The target is an Lcl C-terminal domain-containing protein from Nitrospinota.

Target sequence: MTEQARFVDNGNGTITDNKLQLMWKKTDSFQDTKKWQNWFRGHEYMQIVNLEKFGGFDDWRFPYEDEAFSLLELDKTNKDKYGDDIYLDAVFEPGSAGVTWTEDVKESAALVVQYEDGVKVWPSQYANLNMAVRLCRNLT

Starting nanobody (numbered sequentially, not by an antibody scheme): QLQLVESGGGLVQAGGSMRLSCAASGSISDSFMGWHRQAPGKQRELVAAILGVLTGYDDSVKGRFTISRDNTKNTVYLQMNSLKVEDTAVYYCARTDLPRRTIQYWGQGTQVTVSS

Predicted starting complex, target first:
């Protein structure tokens, strides 16, 4: 019988996700920049994270729908920037936007997963208010 | 149509310092701005970038170069310290065109020559 915690805090601002075989940033783009990010600005944020080789890596990316949605855990509690409850593991830094952009796009919209209620929405890629991205990368 | 004009380049001895400026014809307060360089016979490479309070640097310049921005002057700076001969290049300021991300505005470039 093998028992392994889903999330391991690596101590360098990265979180290993043993369920998805991914690595997540502990902080989102709002926490890192102090500004909301539309979808395009999120990709510019990603370029800087990769240029800095955050955590020693240069292959950070947006999550896809199923990866982002998998972070919703109804038995977990965290706080967003406004101090409201969200269904995100406490391993992630509190004070996030409580949402994430994904790479799932449709015309001029992109998919967002909201952790306060698990709702998936398709705002315009130019939508900015309360928007942020949590970057991930493949472990291998 | 945004215009970017680099200045501040020239000849400097190894170990010296130099500050480059990039004057923009319009607001850059929320823009992704970058410094790129191109040495003879090499491809243009991004060496420093700024977005909001977030900055990033290529490993070859980290700890020696600092990017900054003055939004009231619509100007981006690159402070270059501890210069090495391998820093010799034409330095370009760039901005990614929003909303499409696929179009960049480039300046004309400014030559930096580091002599031994």
């Amino acid at each position: 019988m093998t028992e392994q915690a889903r999330f391991v805090d690596n101590g360098n601002g990265t979180i290993t996700d043993n369920k998805l075989q991914l690595m997540w940033k502990k902080t989102d783009s709002f926490q890192d920049t102090k500004k909301w990010q539309n979808w395009f600005r999120g990709h510019e944020y990603m370029q800087i994270v990769n240029l800095e080789k955050f955590g020693g890596f240069d292959d950070w990316r947006f999550p896809y729908e199923d990866e982002a949605f998998s972070l919703l855990e109804l038995d977990k509690t965290n706080k967003d920037k406004y101090g409201d409850d969200i269904y995100l593991d406490a391993v992630f830094e509190p004070g996030s936007a409580g949402v994430t952009w994904t790479e799932d796009v449709k015309e001029s919209a992109a998919l967002v997963v909201q952790y306060e209620d698990g709702v998936k929405v398709w705002p315009s890629q130019y939508a900015n208010l309360n928007m942020a991205v949590r970057l991930c990368r493949n472990l291998t | 149509q945004l215009q970017l004009v680099e200045s501040g380049g020239g000849l400097v001895q190894a170990g010296g310092s130099m500050r480059l400026s990039c004057a923009a014809s319009g607001s850059i307060s929320d823009s992704f701005m970058g410094w790129h360089r191109q040495a003879p016979g090499k491809q243009r490479e991004l060496v420093a970038a700024i977005l909001g309070v977030l900055t990033g640097y290529d490993d070859s310049v980290k700890g020696r170069f600092t990017i900054s921005r003055d939004n009231t002057k619509n100007t981006v700076y690159l402070q270059m310290n501890s210069l090495k001969v391998e820093d010799t290049a034409v330095y370009y300021c760039a901005r990614t065109d929003l909303p499409r991300r696929t179009i960049q505005y480039w300046g004309q470039g400014t030559q930096v020559t580091v002599s031994s």

All structures and outcomes described here are computational predictions, and none has been measured in a binding experiment.

## Step 1: Position 54

The first mutation is L to G at position 54, in the binder's CDR2, where the leucine rests against target T33, Y45 and I48. Computed binding goes down, and the starting design remains the incumbent. The variant cannot be placed reliably on the target, probably because glycine leaves this largely nonpolar patch uncovered.

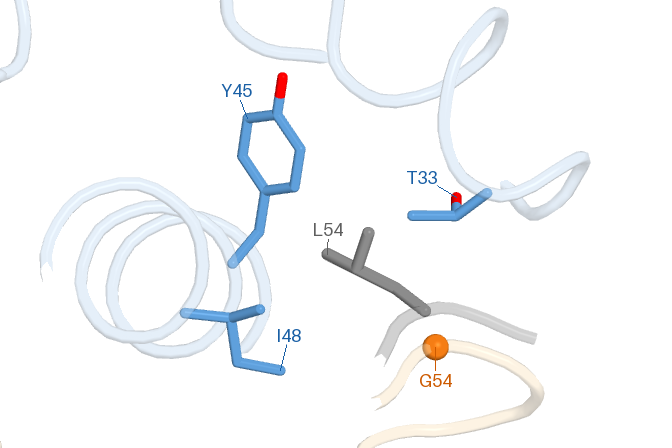
L to G at position 54 beside target T33, Y45 and I48, with the old side chain gray, the new residue orange and target residues blue. The close-ups each come from a single predicted structure, whose polar contacts are dashed; the text follows the consensus of the predictions, so the two can differ.

## Step 2: Positions 32 and 57

This step pairs F to Y at position 32, in CDR1, with Y to P at position 57, in CDR2. Binder F32 lies against target E44 and I48, while Y57 makes a backbone hydrogen bond to target E52. The pair ranks lower and is dropped. No dependable pose emerges. The added hydroxyl may be awkward to bury, or proline may disturb the backbone bond.

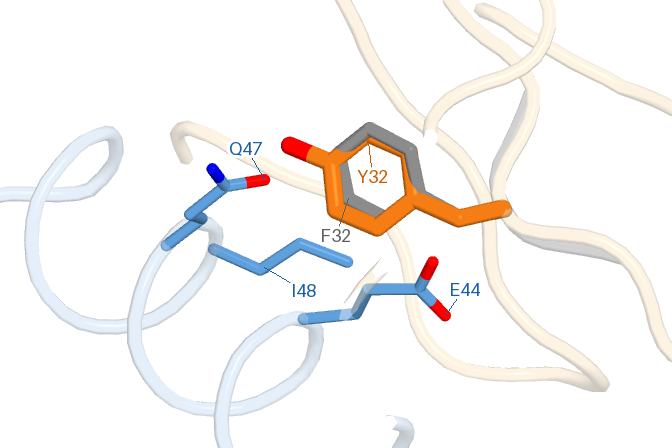
F to Y at position 32, overlaid on the earlier pose, with target E44, Q47 and I48.

## Step 3: Positions 31 and 52

The mutations are S to G at position 31 and G to A at position 52. Binder S31 only grazes target R41, and G52 has no lasting contact. Computed binding goes up, making this the incumbent. A52 now meets target K35, while G31 still grazes R41. Elsewhere, binder D30 loses its backbone bond to target R41, P99 leaves target Y126, and R95 approaches the like-charged R41. The added methyl group may outweigh these costs, though the mutations are not separated.

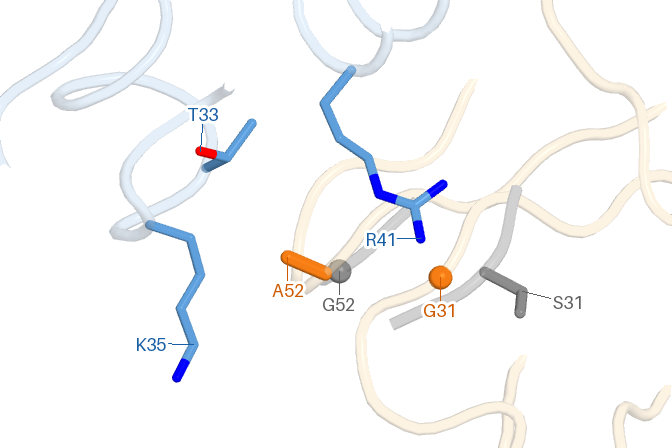
G to A at position 52 and S to G at position 31, with target T33, K35 and R41.

## Step 4: Position 101

In CDR3, R to H at position 101 replaces an arginine that leans on target F40. The mutation is predicted to be harmless but brings no gain, so the incumbent stays. Histidine reaches the same ring, suggesting that this contact does not require arginine's length or charge.

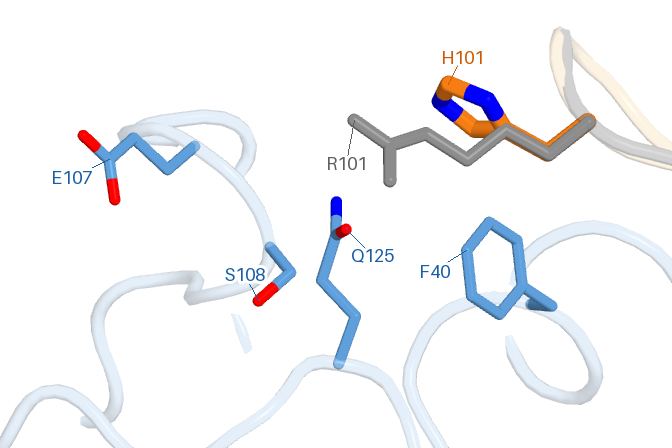
R to H at position 101, with target F40, E107, S108 and Q125.

## Step 5: Positions 30 and 57

D to Y at position 30 accompanies Y to I at position 57. In the incumbent, D30 forms a salt bridge with target K35, and Y57 has its backbone bond to target E52. The variant ranks far lower and is discarded. Its placement is uncertain. Losing the charge pair is a plausible cause, although the branched isoleucine could also contribute.

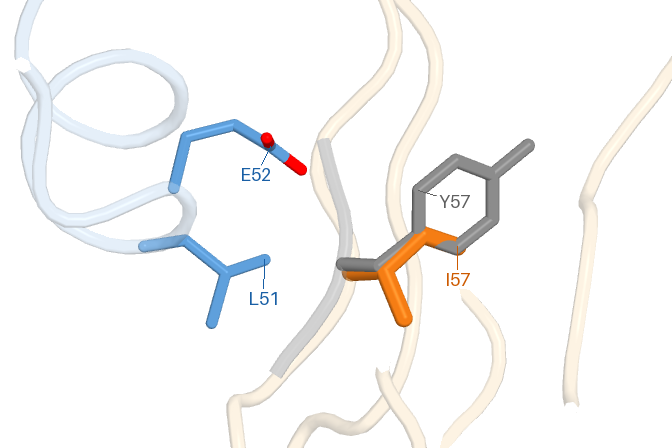
Y to I at position 57, with target L51 and E52.

## Step 6: Position 51

Binder L51, in CDR2, sits against target E44 and Y45, and the mutation is L to K at position 51. Computed binding goes down sharply, so leucine is retained. No convincing complex forms. Although lysine might pair with E44, it would also bring a positive charge near target R41, at a site that appears to need nonpolar packing.

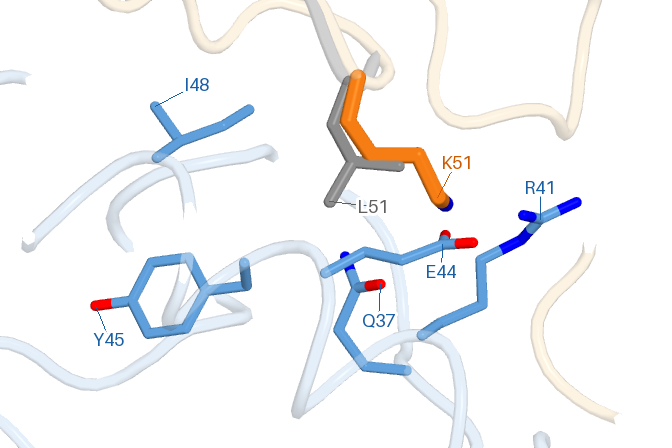
L to K at position 51, overlaid on the earlier pose, with target R41, E44, Y45 and I48.

## Step 7: Position 99

Next comes P to D at position 99, a CDR3 residue that now has no stable partner on the target. The mutation is predicted to be helpful and joins the incumbent. D99 makes a backbone hydrogen bond to target Y126. Releasing proline's constraint may let the loop adopt this geometry, but the role of the negative charge is unclear.

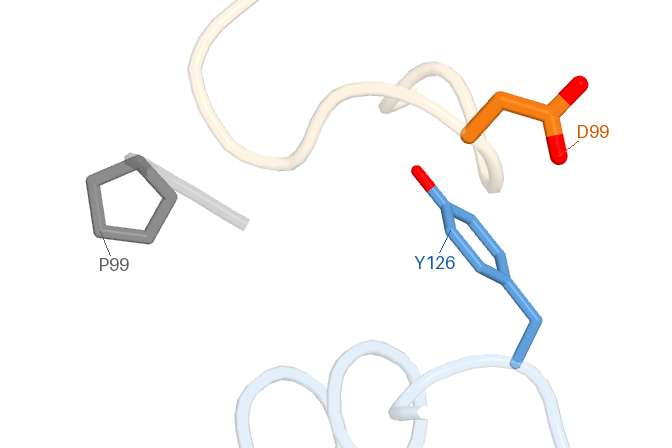
P to D at position 99 beside target Y126, with the old binder overlaid on the new pose.

## Step 8: Positions 51, 99 and 101

Three mutations arrive together: L to I at position 51, D to K at position 99 and R to Y at position 101. Beforehand, binder L51 touches target E44 and Y45, D99 bonds to target Y126, and R101 meets target F40. The combination ranks lower and is set aside. I51 shifts to target I48, K99 touches Y126 without the hydrogen bond, and Y101 stays on F40. Binder A52 gains target T33, which apparently fails to offset the altered packing or the lost bond.

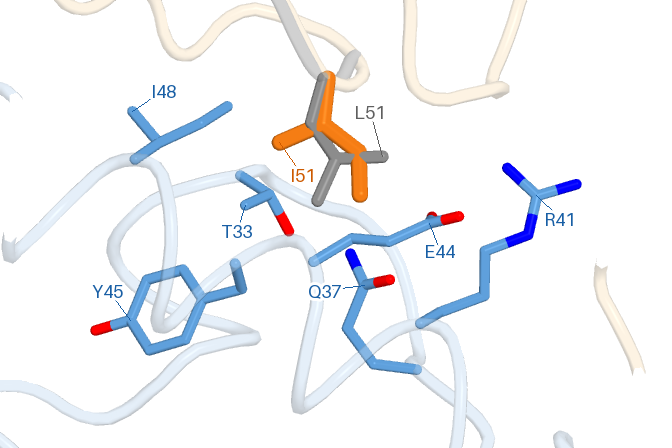
L to I at position 51, with target T33, E44, Y45 and I48.

## Step 9: Positions 30, 53 and 97

This step combines D to G at position 30, V to S at position 53 and D to S at position 97. Binder D30 pairs with target K35, V53 rests on target T33, and D97 has no persistent contact. The set is predicted to be very harmful and is not kept. With no reliable pose, the cause is open, but as in step 5 the K35 salt bridge is removed.

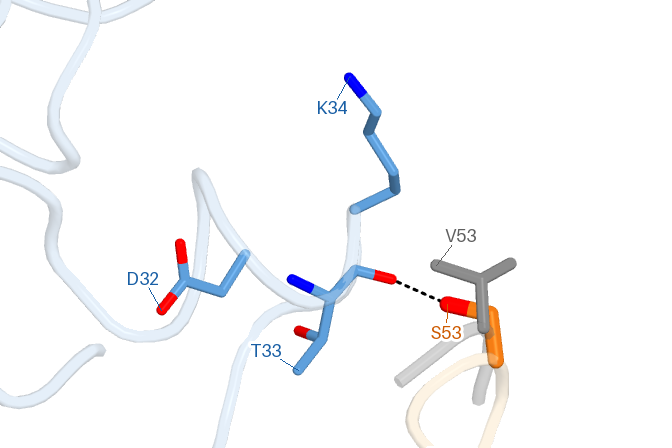
V to S at position 53, with target D32, T33 and K34.

## Step 10: Positions 32, 51 and 54

The mutations are F to H at position 32, L to I at position 51 and L to N at position 54. Between them, the original residues cover target T33, E44, Y45, Q47 and I48. Computed binding goes down steeply, leaving the incumbent in place. The variant finds no well-defined position, plausibly because two hydrophobic side chains around I48 become polar at once.

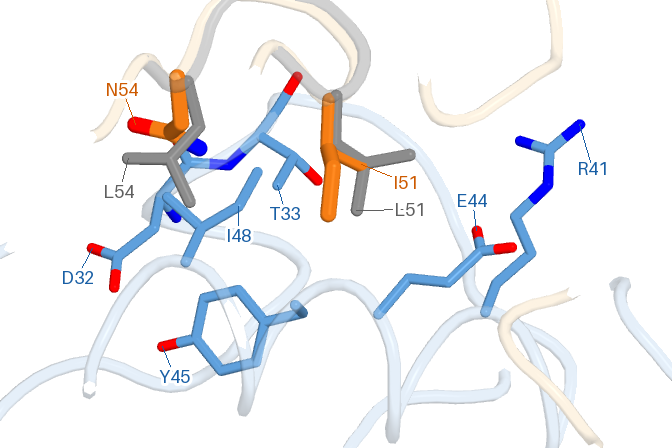
L to N at position 54 and L to I at position 51, overlaid on the earlier pose, with target T33, E44, Y45 and I48.

## Step 11: Position 98

L to K at position 98 alters a CDR3 leucine that lightly brushes target F40, E44 and Y126. This design ranks lower, and the leucine stays. K98 makes only glancing contact with target N38 and R41, while binder T96 gains a hydrogen bond to target E44. Repulsion between the lysine and R41 may explain the decline.

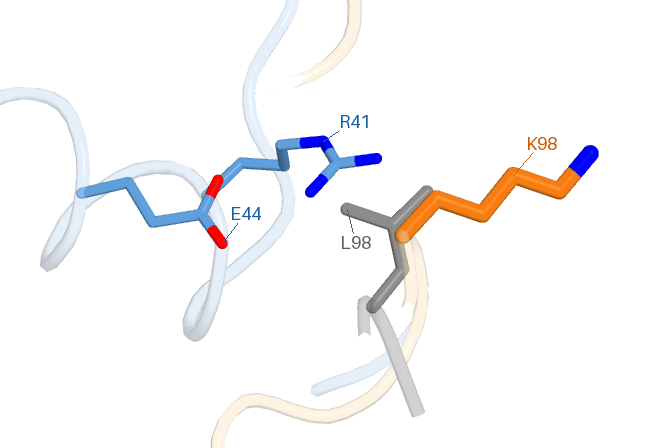
L to K at position 98, with target R41 and E44.

## Step 12: Positions 56 and 58

In CDR2, G to H at position 56 is paired with D to I at position 58. Binder G56 skims target I48, L51 and E52, and D58 just reaches target L51. The pair is predicted to be strongly harmful and is dropped. H56 packs against all three residues and hydrogen bonds to E52, while I58 has no steady partner. Binder L51 and R101 gain target I48 and H43, respectively. However, binder A49 leaves I48, Y57 loses its backbone bond to E52, and D59 loses its salt bridge to target K53. The added bulk seems to displace contacts worth more than those it creates.

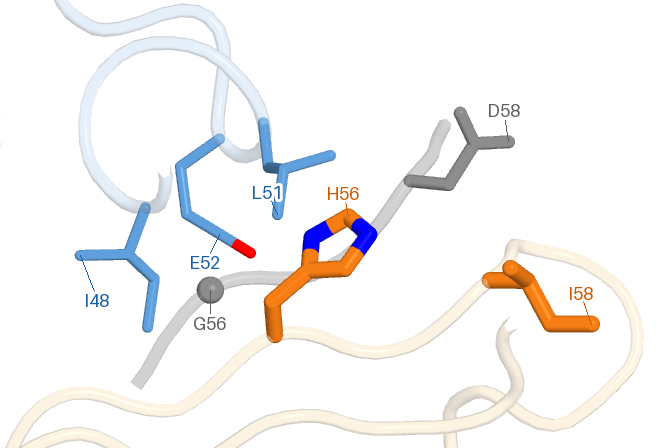
G to H at position 56 and D to I at position 58, with target I48, L51 and E52.

## Step 13: Position 96

The mutation T to K at position 96 replaces a CDR3 threonine in marginal contact with target E44. Computed binding goes down by a wide margin, so the incumbent is unchanged. K96 lies against E44 without forming a salt bridge. The contacts do not explain so large a loss.

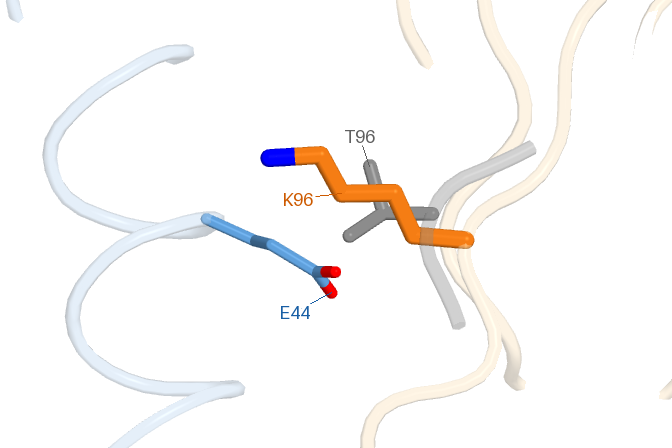
T to K at position 96, with target E44.

## Step 14: Positions 98, 101 and 102

CDR3 receives L to F at position 98, R to H at position 101 and T to P at position 102. Binder L98 brushes target F40, E44 and Y126, R101 leans on F40, and T102 has no regular contact. The variant ranks higher and becomes the incumbent. F98 packs against target F40, R41, E44 and Y126, and P102 meets F40. Backbone hydrogen bonds now link binder R100 and H101 to Y126, and binder T96 to R41. A larger ring and a stiffer loop may together improve the fit, but no single mutation can be credited.

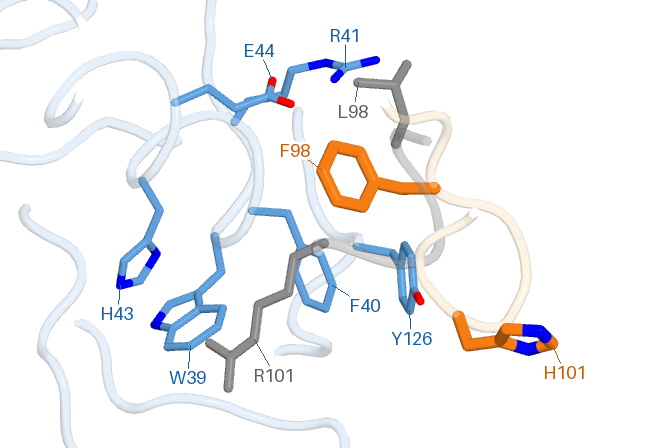
L to F at position 98 and R to H at position 101, with target F40, R41, E44 and Y126.

## Step 15: Positions 30 and 98

D to S at position 30 comes with F to H at position 98. Binder D30 holds the salt bridge to target K35, and F98 contacts target F40, R41, E44 and Y126. Together they are predicted to be harmful, and neither is kept. S30 merely grazes R41. H98 retains F40 and E44, hydrogen bonding to the latter, but gives up R41 and Y126. Either the missing charge pair or the reduced packing could be responsible.

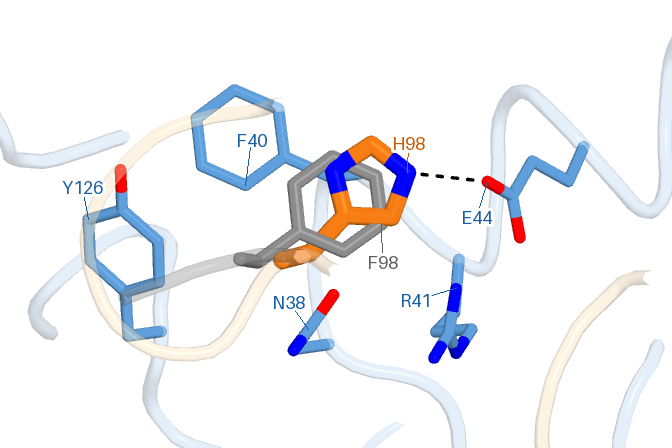
F to H at position 98, with target F40, R41, E44 and Y126.

## Step 16: Positions 58, 95 and 98

The mutations are D to G at position 58, R to K at position 95 and F to L at position 98. Binder D58 just reaches target L51, R95 sits near the like-charged target R41, and F98 lies among target F40, R41, E44 and Y126. Computed binding is about unchanged, and the incumbent stands. G58 still skims target L51, K95 has no stable contact, and L98 keeps F40 and R41. Binder D30 loses its packing against target K35. Reduced repulsion may balance reduced packing, or leucine may simply suffice in this loop.

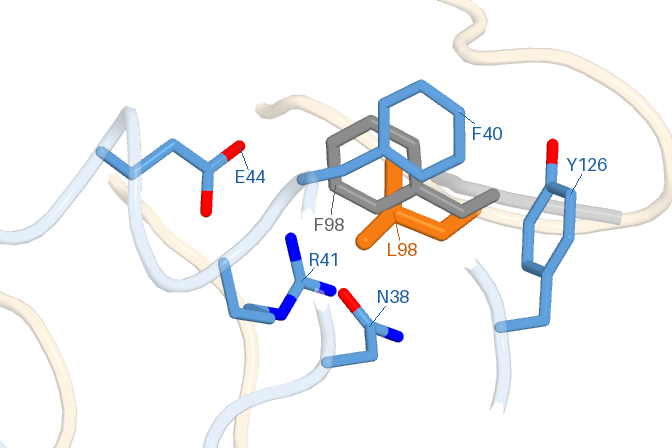
F to L at position 98, with target F40, R41, E44 and Y126.

## Step 17: Positions 31, 49 and 51

This step joins G to Y at position 31, A to Y at position 49 and L to Q at position 51. Binder G31 grazes target R41, A49 sits on target I48, and binder L51 meets target E44 and Y45. The design ranks far lower and is discarded. No trustworthy pose results. The tyrosines may crowd the interface, and glutamine, like lysine earlier, makes position 51 polar.

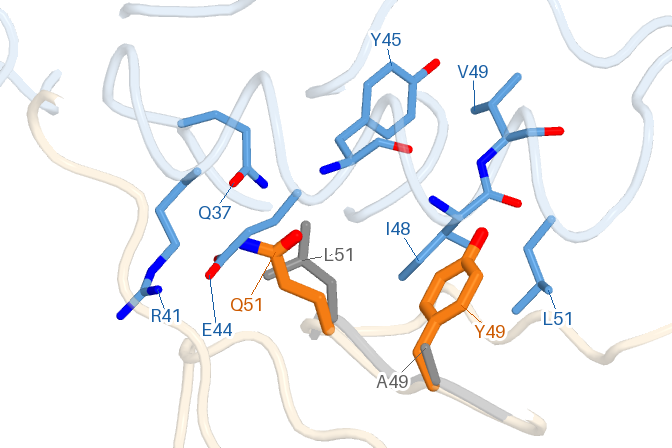
L to Q at position 51 and A to Y at position 49, overlaid on the earlier pose, with target E44, Y45 and I48.

## Step 18: Positions 52, 53 and 57

CDR2 receives A to G at position 52, V to E at position 53 and Y to S at position 57. Binder A52 touches target T33 and K35, V53 rests on T33, and Y57 makes its backbone bond to target E52. Computed binding goes up, and all three are carried forward. G52 makes only light contact, but E53 forms a backbone-to-backbone hydrogen bond with T33 and lies along target K34. S57 preserves the bond to E52. Binder L51 gains T33, while binder K62 loses its hydrogen bond to the backbone of E52. Glycine may let the loop settle with glutamate beside the target's lysines, though the separate contributions are unknown.

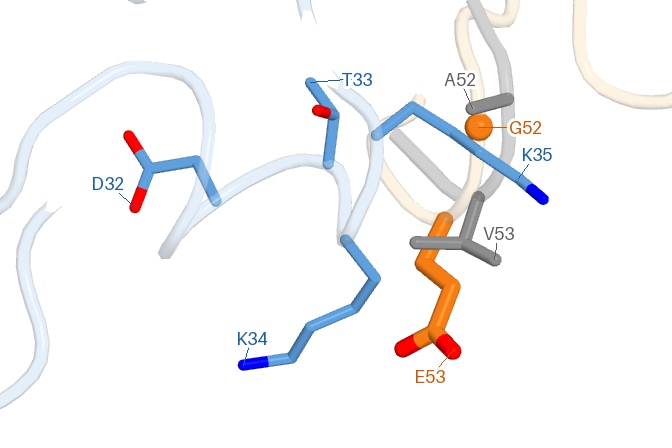
V to E at position 53 and A to G at position 52, with target D32, T33, K34 and K35.

## What the predictions favor

The last incumbent is the best design overall, ranking far higher than the start, with a confidently predicted interface. It carries G31, E53, S57, F98, D99, H101 and P102, and position 52 has returned to glycine.

Final sequence: QLQLVESGGGLVQAGGSMRLSCAASGSISDGFMGWHRQAPGKQRELVAAILGELTGSDDSVKGRFTISRDNTKNTVYLQMNSLKVEDTAVYYCARTDFDRHPIQYWGQGTQVTVSS

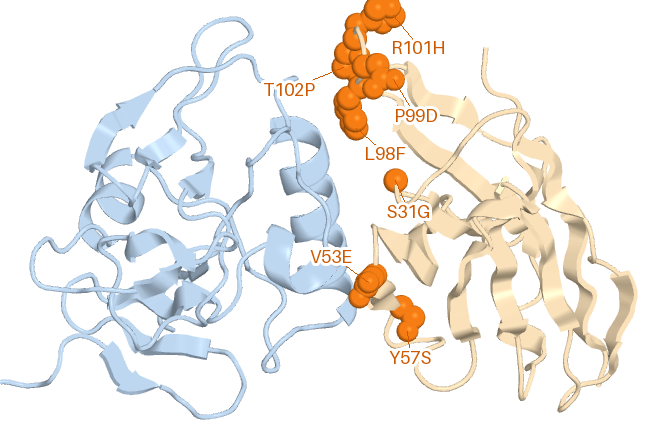
The final complex, with the target pale blue, the binder pale orange and side chains that differ from the start as orange spheres.

The predictions favor a hydrophobic core of binder F32, A49, L51 and L54 over target T33 and the helix bearing E44, Y45 and I48, with framework L46 alongside. The evidence is clearest for binder L51 and L54, each of which is mutated alone.

Around this core they favor complementary charges: binder D30 with target K35, D59 with target K53, and K62 with target E52. Every variant lacking D30 ranks lower, although each carries other mutations. Binder positions 53, 57 and 96 contribute backbone hydrogen bonds, so loop geometry appears important, and position 57 accepts serine as well as tyrosine. At position 98, a nonpolar phenylalanine or leucine suits target F40 and R41. Aspartate is preferred to proline at 99, although its bond to target Y126 is not among the final contacts.

The predictions argue against lysine at binder positions 51, 96 or 98 and against glycine at 54. Less certainly, because the evidence comes from combined mutations, they disfavor polar replacements in the core, bulky residues at 49 or 56, and proline at 57.